# Designing a nanobody against a Rhizobium DUF6894 protein

A leucine, the middle one of three in a row, lies on a strand at the site considered here. It belongs to our target, a DUF6894 domain-containing protein from Rhizobium, and the binder is a nanobody of 113 residues. All structures and outcomes here are computational: prediction, not experiment, decides each verdict.

Target sequence: MPRFYFNVVSDTGTVVDPDGSELATIEDARREAVQDARALMSQAILSGKDISARKIYICDEQGSLLLIVPFADTIRSAD

Starting nanobody: QVQLVESGGGLVQPGRSLRLSCAASGYAIRYMAMAWYRQAPGKQRELVASINPLDITKYADSVKGRFTISRDNGKNTVYLQMNSLKPEDTAVYYCNVLSGSYWGQGTQVTVSS

In silico complex, binder last:
Amino acid sequence: MPRFYFNVVSDTGTVVDPDGSELATIEDARREAVQDARALMSQAILSGKDISARKIYICDEQGSLLLIVPFADTIRSAD
Amino acid sequence: QVQLVESGGGLVQPGRSLRLSCAASGYAIRYMAMAWYRQAPGKQRELVASINPLDITKYADSVKGRFTISRDNGKNTVYLQMNSLKPEDTAVYYCNVLSGSYWGQGTQVTVSS
């Protein structure tokens, strides 16, 4: 199965995913990135921080950028 | 799911031009690495051109200088401008997310006298 790397990009730098995840498709990788973004935002909110300006860059084993998942796009306004 | 619809194929004479379109829905193409592939009868599918979210493009050697990949993020559409067409460009052309698993019907391009 392909391996995808989920790097978290912010204004201050990039947290690199050193291990990656074996997933069958890029669509599976997108779904995982959505859950990761939501989890990170949930923890940040508990600390009083808004990190919704961050993005996940999904890359292949060669480092090629395949997909960007903005944190802000993983949630919707309730009102 | 990203849904992709290719169009713009046809029968043309050598030396002429065609523009292929790939209309996407379900996700914004500005966040996706997109590619055009082609498959001629009896051959393996090959990557023709790609464009990533940072607008970095790559081309197969056989099409460099003749083909241009582009996108219009407002229309959520990827294009392949094919100039100076040759008989060896005859194939079914597919658009896809780079490393994507879904393959549509494609659009037939035939270059013949």
């Amino acid at each position: 199965m392909p391996r995808f790397y989920f790097n978290v990009v912010s204004d201050t730098g990039t947290v690199v995913d050193p291990d990656g995840s074996e997933l069958a498709t890029i669509e599976d990788a997108r779904r995982e990135a959505v859950q990761d973004a939501r989890a990170l935002m949930s923890q940040a909110i508990l600390s009083g921080k808004d990190i919704s300006a961050r993005k996940i860059y999904i890359c292949d084993e060669q480092g090629s950028l395949l997909l960007i998942v903005p944190f802000a796009d993983t949630i919707r306004s309730a009102d | 799911q990203v849904q992709l619809v290719e169009s713009g194929g046809g029968l043309v004479q050598p030396g002429r031009s065609l523009r292929l379109s790939c209309a996407a829905s379900g996700y914004a193409i500005r966040y996706m690495a997109m590619a055009w592939y082609r498959q001629a009868p009896g051959k393996q599918r090959e990557l023709v051109a790609s464009i990533n979210p940072l607008d970095i493009t790559k081309y197969a050697d056989s099409v460099k200088g003749r083909f241009t990949i582009s996108r219009d993020n407002g229309k959520n559409t990827v294009y392949l401008q094919m100039n100076s067409l040759k008989p060896e460009d005859t194939a079914v052309y597919y658009c896809n997310v780079l490393s994507g698993s879904y393959w549509g019907q494609g659009t037939q391009v035939t270059v013949s006298s």

Numbering runs sequentially along each chain and follows no antibody scheme. In the starting model, the binder's A33 and Y31, both in CDR1, form backbone-to-backbone hydrogen bonds with target L66 and I68. From CDR2, P53 and L54 rest on target L65, while L98 of CDR3 lies against L66, that middle leucine. Each candidate is made from the best design so far, called the parent, and compared with it.

## 1. N to D at position 52

What N to D at position 52 does is boost predicted binding. This CDR2 residue only grazes target L65, both before and after. The change adds a negative charge at nearly constant size, but the contacts do not explain the gain. This candidate becomes the parent.

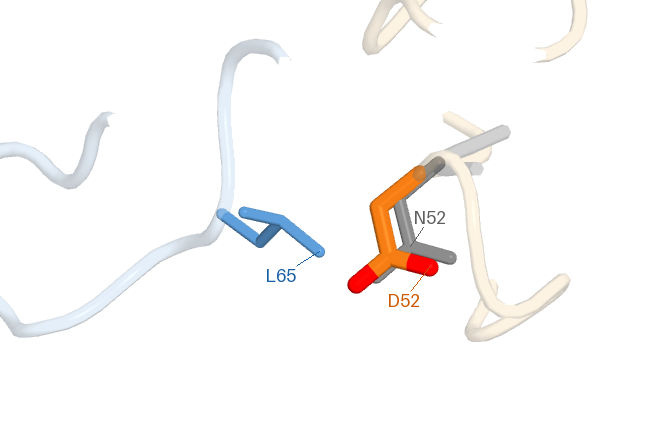
N to D at position 52 beside target L65, with the old side chain in gray, the new one in orange and target residues in blue. The close-ups each come from a single predicted structure, whose polar contacts are dashed; some don't hold up in repeat predictions, and the text doesn't count them.

## 2. Y to F at position 31

When Y to F at position 31 is introduced, the modelled complex is weaker. Like the tyrosine, the phenylalanine lies against target I68 and P70 and keeps the backbone hydrogen bond to I68. Only the hydroxyl is missing, so this CDR1 position may prefer a polar group, though no lost contact shows why. The parent stays.

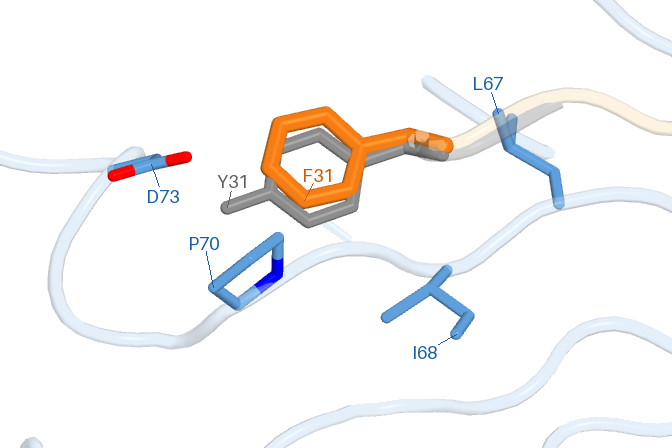
Y to F at position 31, with target L67, I68, P70 and D73.

## 3. Y to F at position 31 and P to L at position 53

With Y to F at position 31 and P to L at position 53, the binder is predicted to grip the target far worse. In the parent, Y31 touches target I68 and P70, and P53 touches L65 and I68; the candidate has no reliable placement. F31 alone costs less, so losing the proline probably adds to the damage. Neither change is kept.

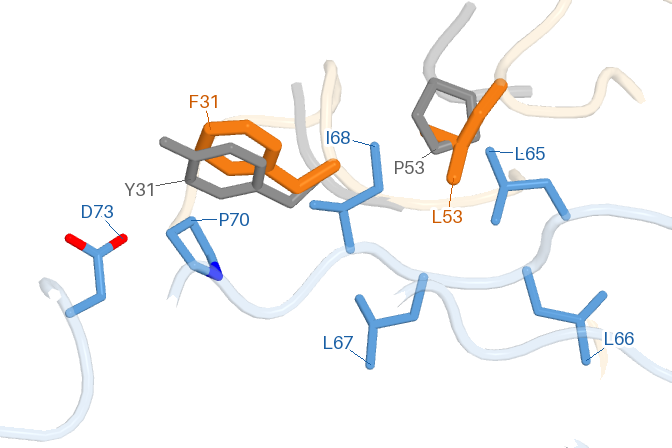
Y to F at position 31 and P to L at position 53, with target L65 to I68, P70 and D73.

## 4. P to I at position 53

The candidate with P to I at position 53 is expected to bind much more weakly than the parent. Isoleucine keeps the contacts with target L65 and I68 and adds L67. The binder's Y27, S101 and Y102 also gain contacts, while its L54 comes off target L65. Extra contacts evidently need not help. Proline's ring restricts the backbone, and it may hold CDR2 in a shape that suits these leucines. P53 stays.

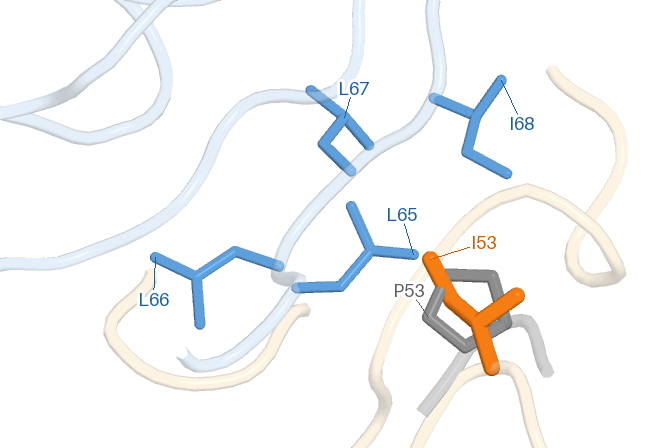
P to I at position 53, with target L65, L66, L67 and I68.

## 5. P to S at position 53

For P to S at position 53, the affinity forecast is a steep decline from the parent. Where proline sits on target L65 and I68, the serine version finds no dependable pose. A small polar residue fails as the larger hydrophobic ones do, which suggests a need for proline's particular shape and rigidity. The change is dropped.

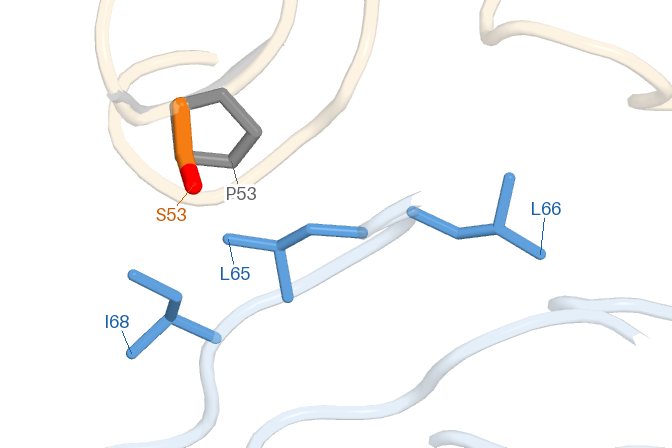
P to S at position 53, laid onto the parent's pose, with target L65, L66 and I68.

## 6. K to Y at position 58

What K to Y at position 58 does is sharply reduce predicted binding. The CDR2 lysine only brushes target S64, yet with tyrosine the binder cannot be placed with confidence. A flexible, charged chain may suit this spot beside a target loop better than a ring, but so light a contact hardly explains the loss. K58 stays.

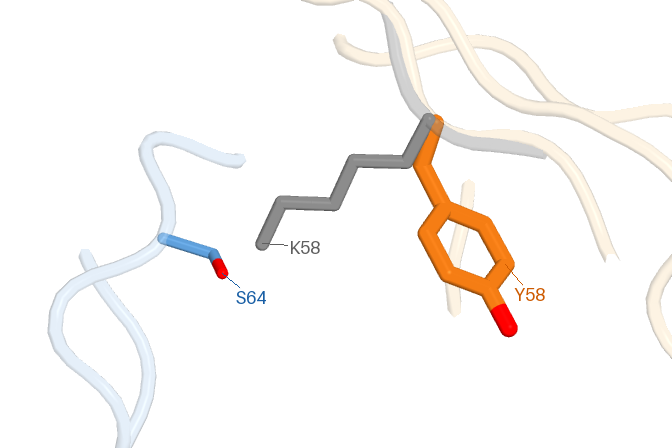
K to Y at position 58, laid onto the parent's pose, with target S64.

## 7. Y to N at position 31 and M to Y at position 32

When Y to N at position 31 and M to Y at position 32 are introduced, the modelled complex is tighter. N31 keeps the backbone bond and packing with target I68 but gives up P70. Y32 replaces methionine against target L67, and the binder's Y27 leaves target R30. A broad ring may cover L67 better, but neither change is tested alone, so the credit belongs to the pair. Both pass into the new parent.

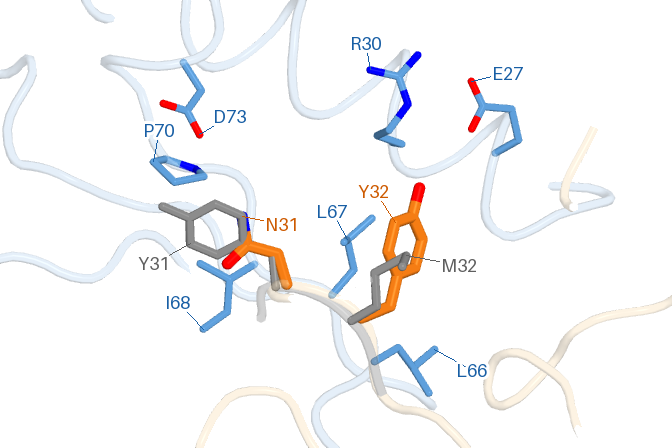
Y to N at position 31 and M to Y at position 32, with target E27, R30, L66, L67, I68, P70 and D73.

## 8. Y to I at position 32

With Y to I at position 32, the binder is predicted to grip less well. Isoleucine still touches target L67, and the binder's Y27 gains contacts with target R30 and L67. These do not make up for the change, which suggests that tyrosine's flat ring or its hydroxyl offers something a branched aliphatic chain lacks. Y32 stays.

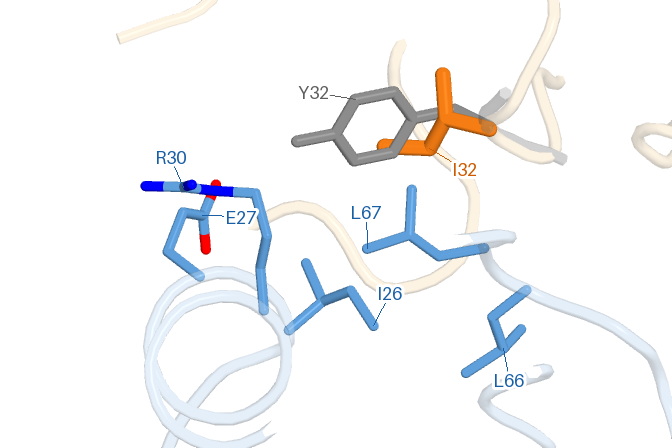
Y to I at position 32, with target I26, E27, R30, L66 and L67.

## 9. P to S at position 53 and L to T at position 54

The candidate with P to S at position 53 and L to T at position 54 is expected to bind far more weakly. Both parent residues lie on target L65 and I68. Their polar replacements make no lasting contact, and the binder shifts position, plausibly because CDR2 loses its hydrophobic footing. S53 is already very costly alone, so the share of T54 is unknown. The parent stays.

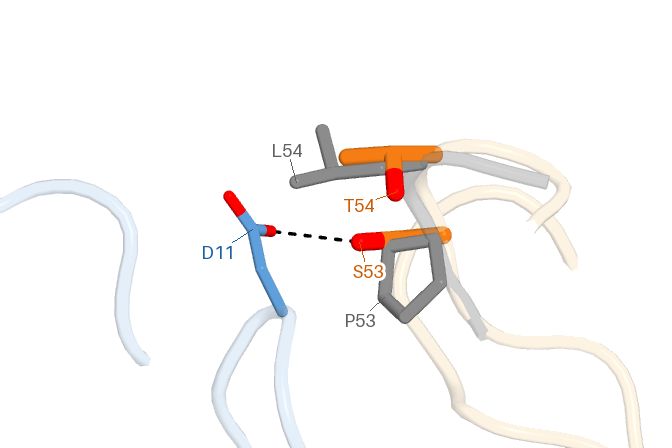
P to S at position 53 and L to T at position 54, with the parent laid onto the new pose and target D11 drawn.

## 10. N to G at position 31

For N to G at position 31, the affinity forecast is a decline. The backbone hydrogen bond to target I68 survives, since it needs no side chain, but the packing on I68 goes. The binder's P53 picks up target L67. Glycine's flexibility may loosen CDR1 just where it pairs with the target strand. N31 stays.

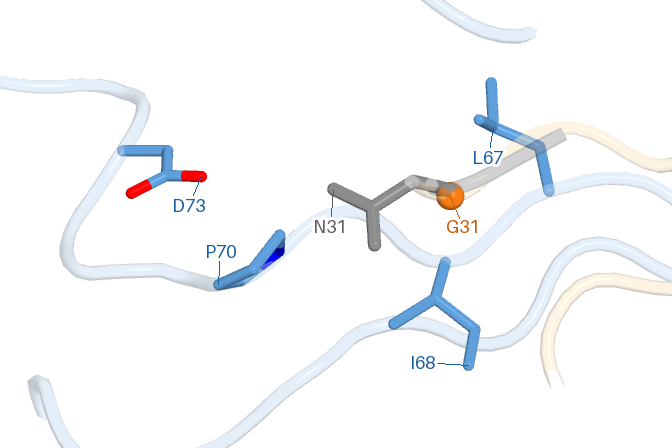
N to G at position 31, with target L67, I68, P70 and D73.

## 11. D to L at position 55 and S to G at position 99

Together, D to L at position 55 and S to G at position 99 leave predicted binding about as it is. Position 55, in CDR2, has no consistent target contact with either residue. In CDR3, position 99 loses only a glancing touch on target L66. Little at the interface changes, which fits the outcome, and the parent stays.

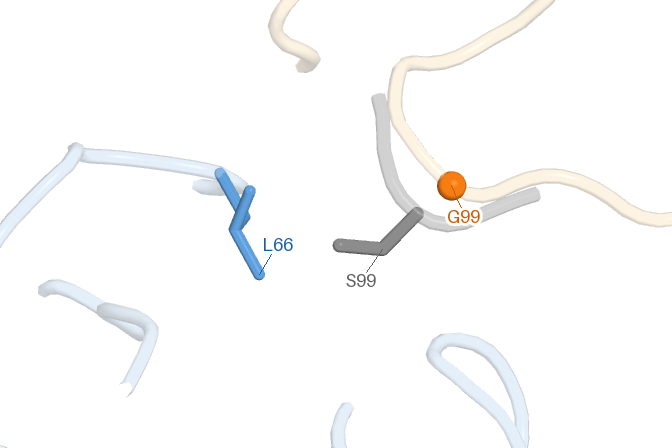
S to G at position 99, with target L66.

## 12. L to I at position 98

When L to I at position 98 is introduced, the modelled complex is tighter. Both residues pack against target L66, so the contact alone does not explain the gain. Isoleucine is equally large and hydrophobic but branches nearer the backbone, which may improve the fit or steady the base of CDR3. This candidate becomes the parent.

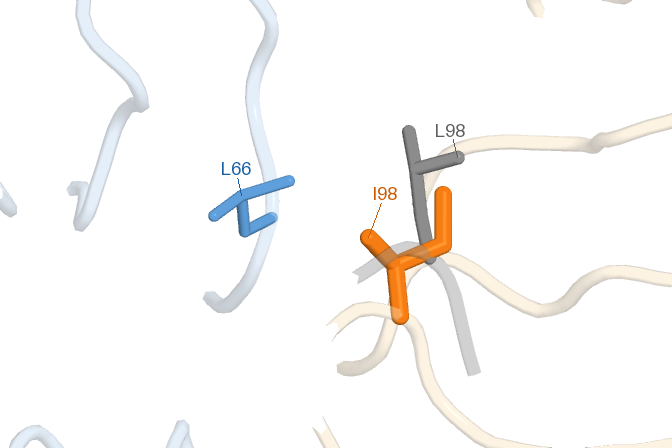
L to I at position 98, with target L66.

## 13. I to N at position 98

With I to N at position 98, the binder is predicted to grip far worse. Asparagine still reaches target L66, but a leucine side chain offers its amide no hydrogen-bond partner. The binder's S99 loses its packing on target F4 and its backbone bond to I26, and Y27 loses a hydrogen bond to target E27, although N31 gains packing on I68. A hydrophobic residue here seems to support the surrounding contacts. I98 stays.

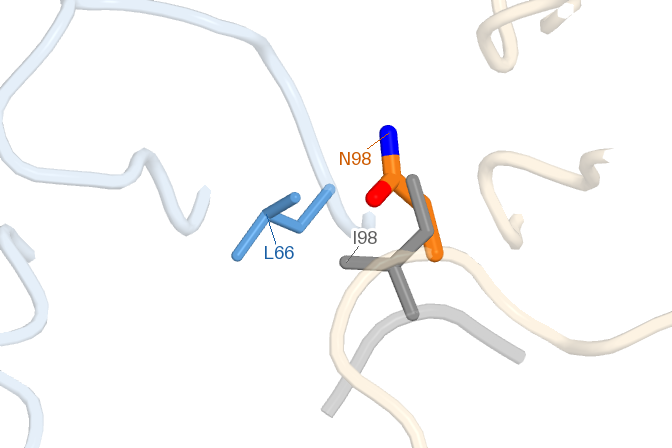
I to N at position 98, with target L66.

## 14. Y to I at position 27 and Y to L at position 32

The candidate with Y to I at position 27 and Y to L at position 32 is expected to bind much more weakly. In CDR1, I27 touches target E27 but cannot hydrogen-bond to it as tyrosine does, and the binder's S101 also loses a hydrogen bond to E27. L32 remains on target L67, while N31 and P53 gain packing along the strand. Losing partners for the glutamate and losing the ring at 32 may both matter. Neither change is kept.

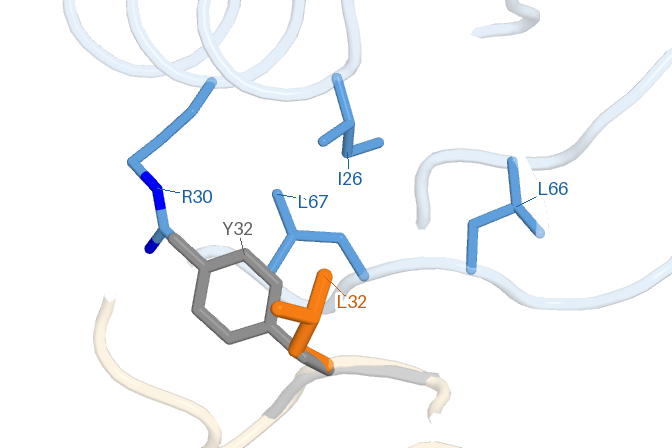
Y to L at position 32, with target I26, R30, L66 and L67.

## 15. D to W at position 52

For D to W at position 52, the affinity forecast is a steep decline. Aspartate only skims target L65, whereas tryptophan presses on S64, L65 and L66. The binder's N31 gains packing on target I68, but L54 loses L65 and K58 loses a hydrogen bond to S64. The large ring probably crowds out its CDR2 neighbours. D52 stays.

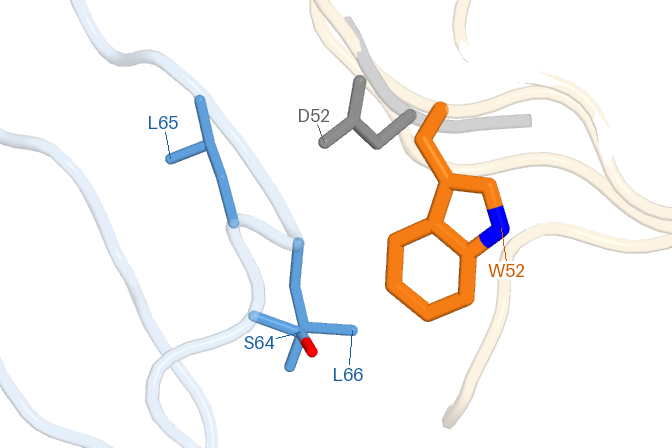
D to W at position 52, with target S64, L65 and L66.

## 16. Y to R at position 27 and D to F at position 52

Together, Y to R at position 27 and D to F at position 52 reduce predicted binding. R27 turns the hydrogen bond with target E27 into a salt bridge, but it also lies against the like-charged target R30. F52 rests on target S64 instead of grazing L65. The binder's K58 and S101 lose their hydrogen bonds to S64 and E27, while N31 and P53 gain packing. Repulsion, crowding or both could be responsible. The parent stays.

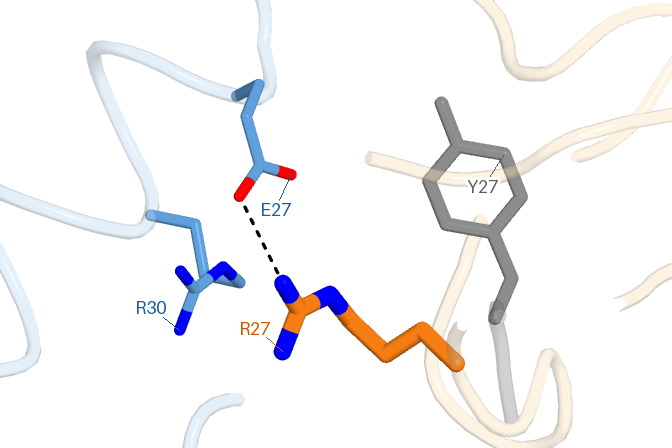
Y to R at position 27, with target E27 and R30.

## 17. D to N at position 52 and S to G at position 99

When D to N at position 52 and S to G at position 99 are introduced, the modelled complex is about as tight as before. N52 grazes target L65 just as aspartate does. G99 gives up packing on target F4 but keeps the backbone bond to I26. The earlier advantage of D52 does not show here, so it may depend on context or be offset by the glycine. The parent stays.

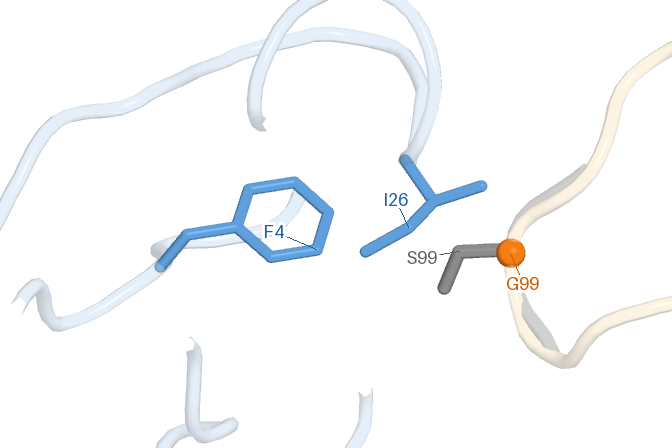
S to G at position 99, with target F4 and I26.

## What the predictions favor

The best design is candidate 12, which carries N31, Y32, D52 and I98. It is predicted to bind far better than the starting nanobody, with a confidently modelled interface.

Final nanobody: QVQLVESGGGLVQPGRSLRLSCAASGYAIRNYAMAWYRQAPGKQRELVASIDPLDITKYADSVKGRFTISRDNGKNTVYLQMNSLKPEDTAVYYCNVISGSYWGQGTQVTVSS

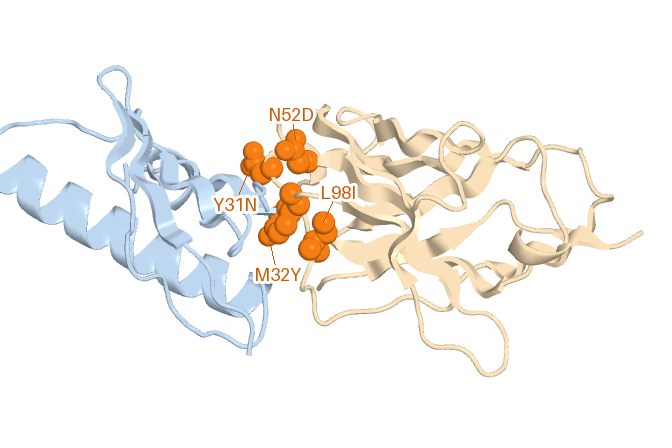
The whole final complex, with the target in pale blue, the binder in pale orange and side chains that differ from the start as orange spheres.

The predictions favor a binder that pairs its backbone with the target strand, A33 with L66 and N31 with I68, and covers the hydrophobic side chains there. That means proline at 53 on target L65 and I68, with L54 beside it, tyrosine at 32 on target L67, and a hydrophobic residue at 98 on target L66, where isoleucine does best. Position 31 appears to prefer a polar side chain.

Around this core, the favored contacts are largely polar. The binder's Y27 and S101 hydrogen-bond to target E27, with Y102 packed alongside, and K58 bonds to target S64. Position 99 supplies a backbone bond to target I26, and its side chain seems to matter little. Position 52 suits a small polar residue.

The predictions argue against replacing P53 or K58, a bulky ring at 52, a polar residue at 98, glycine or phenylalanine at 31, and a branched aliphatic chain at 32. Removing the tyrosine at 27 also looks risky, though it is only tested alongside other changes.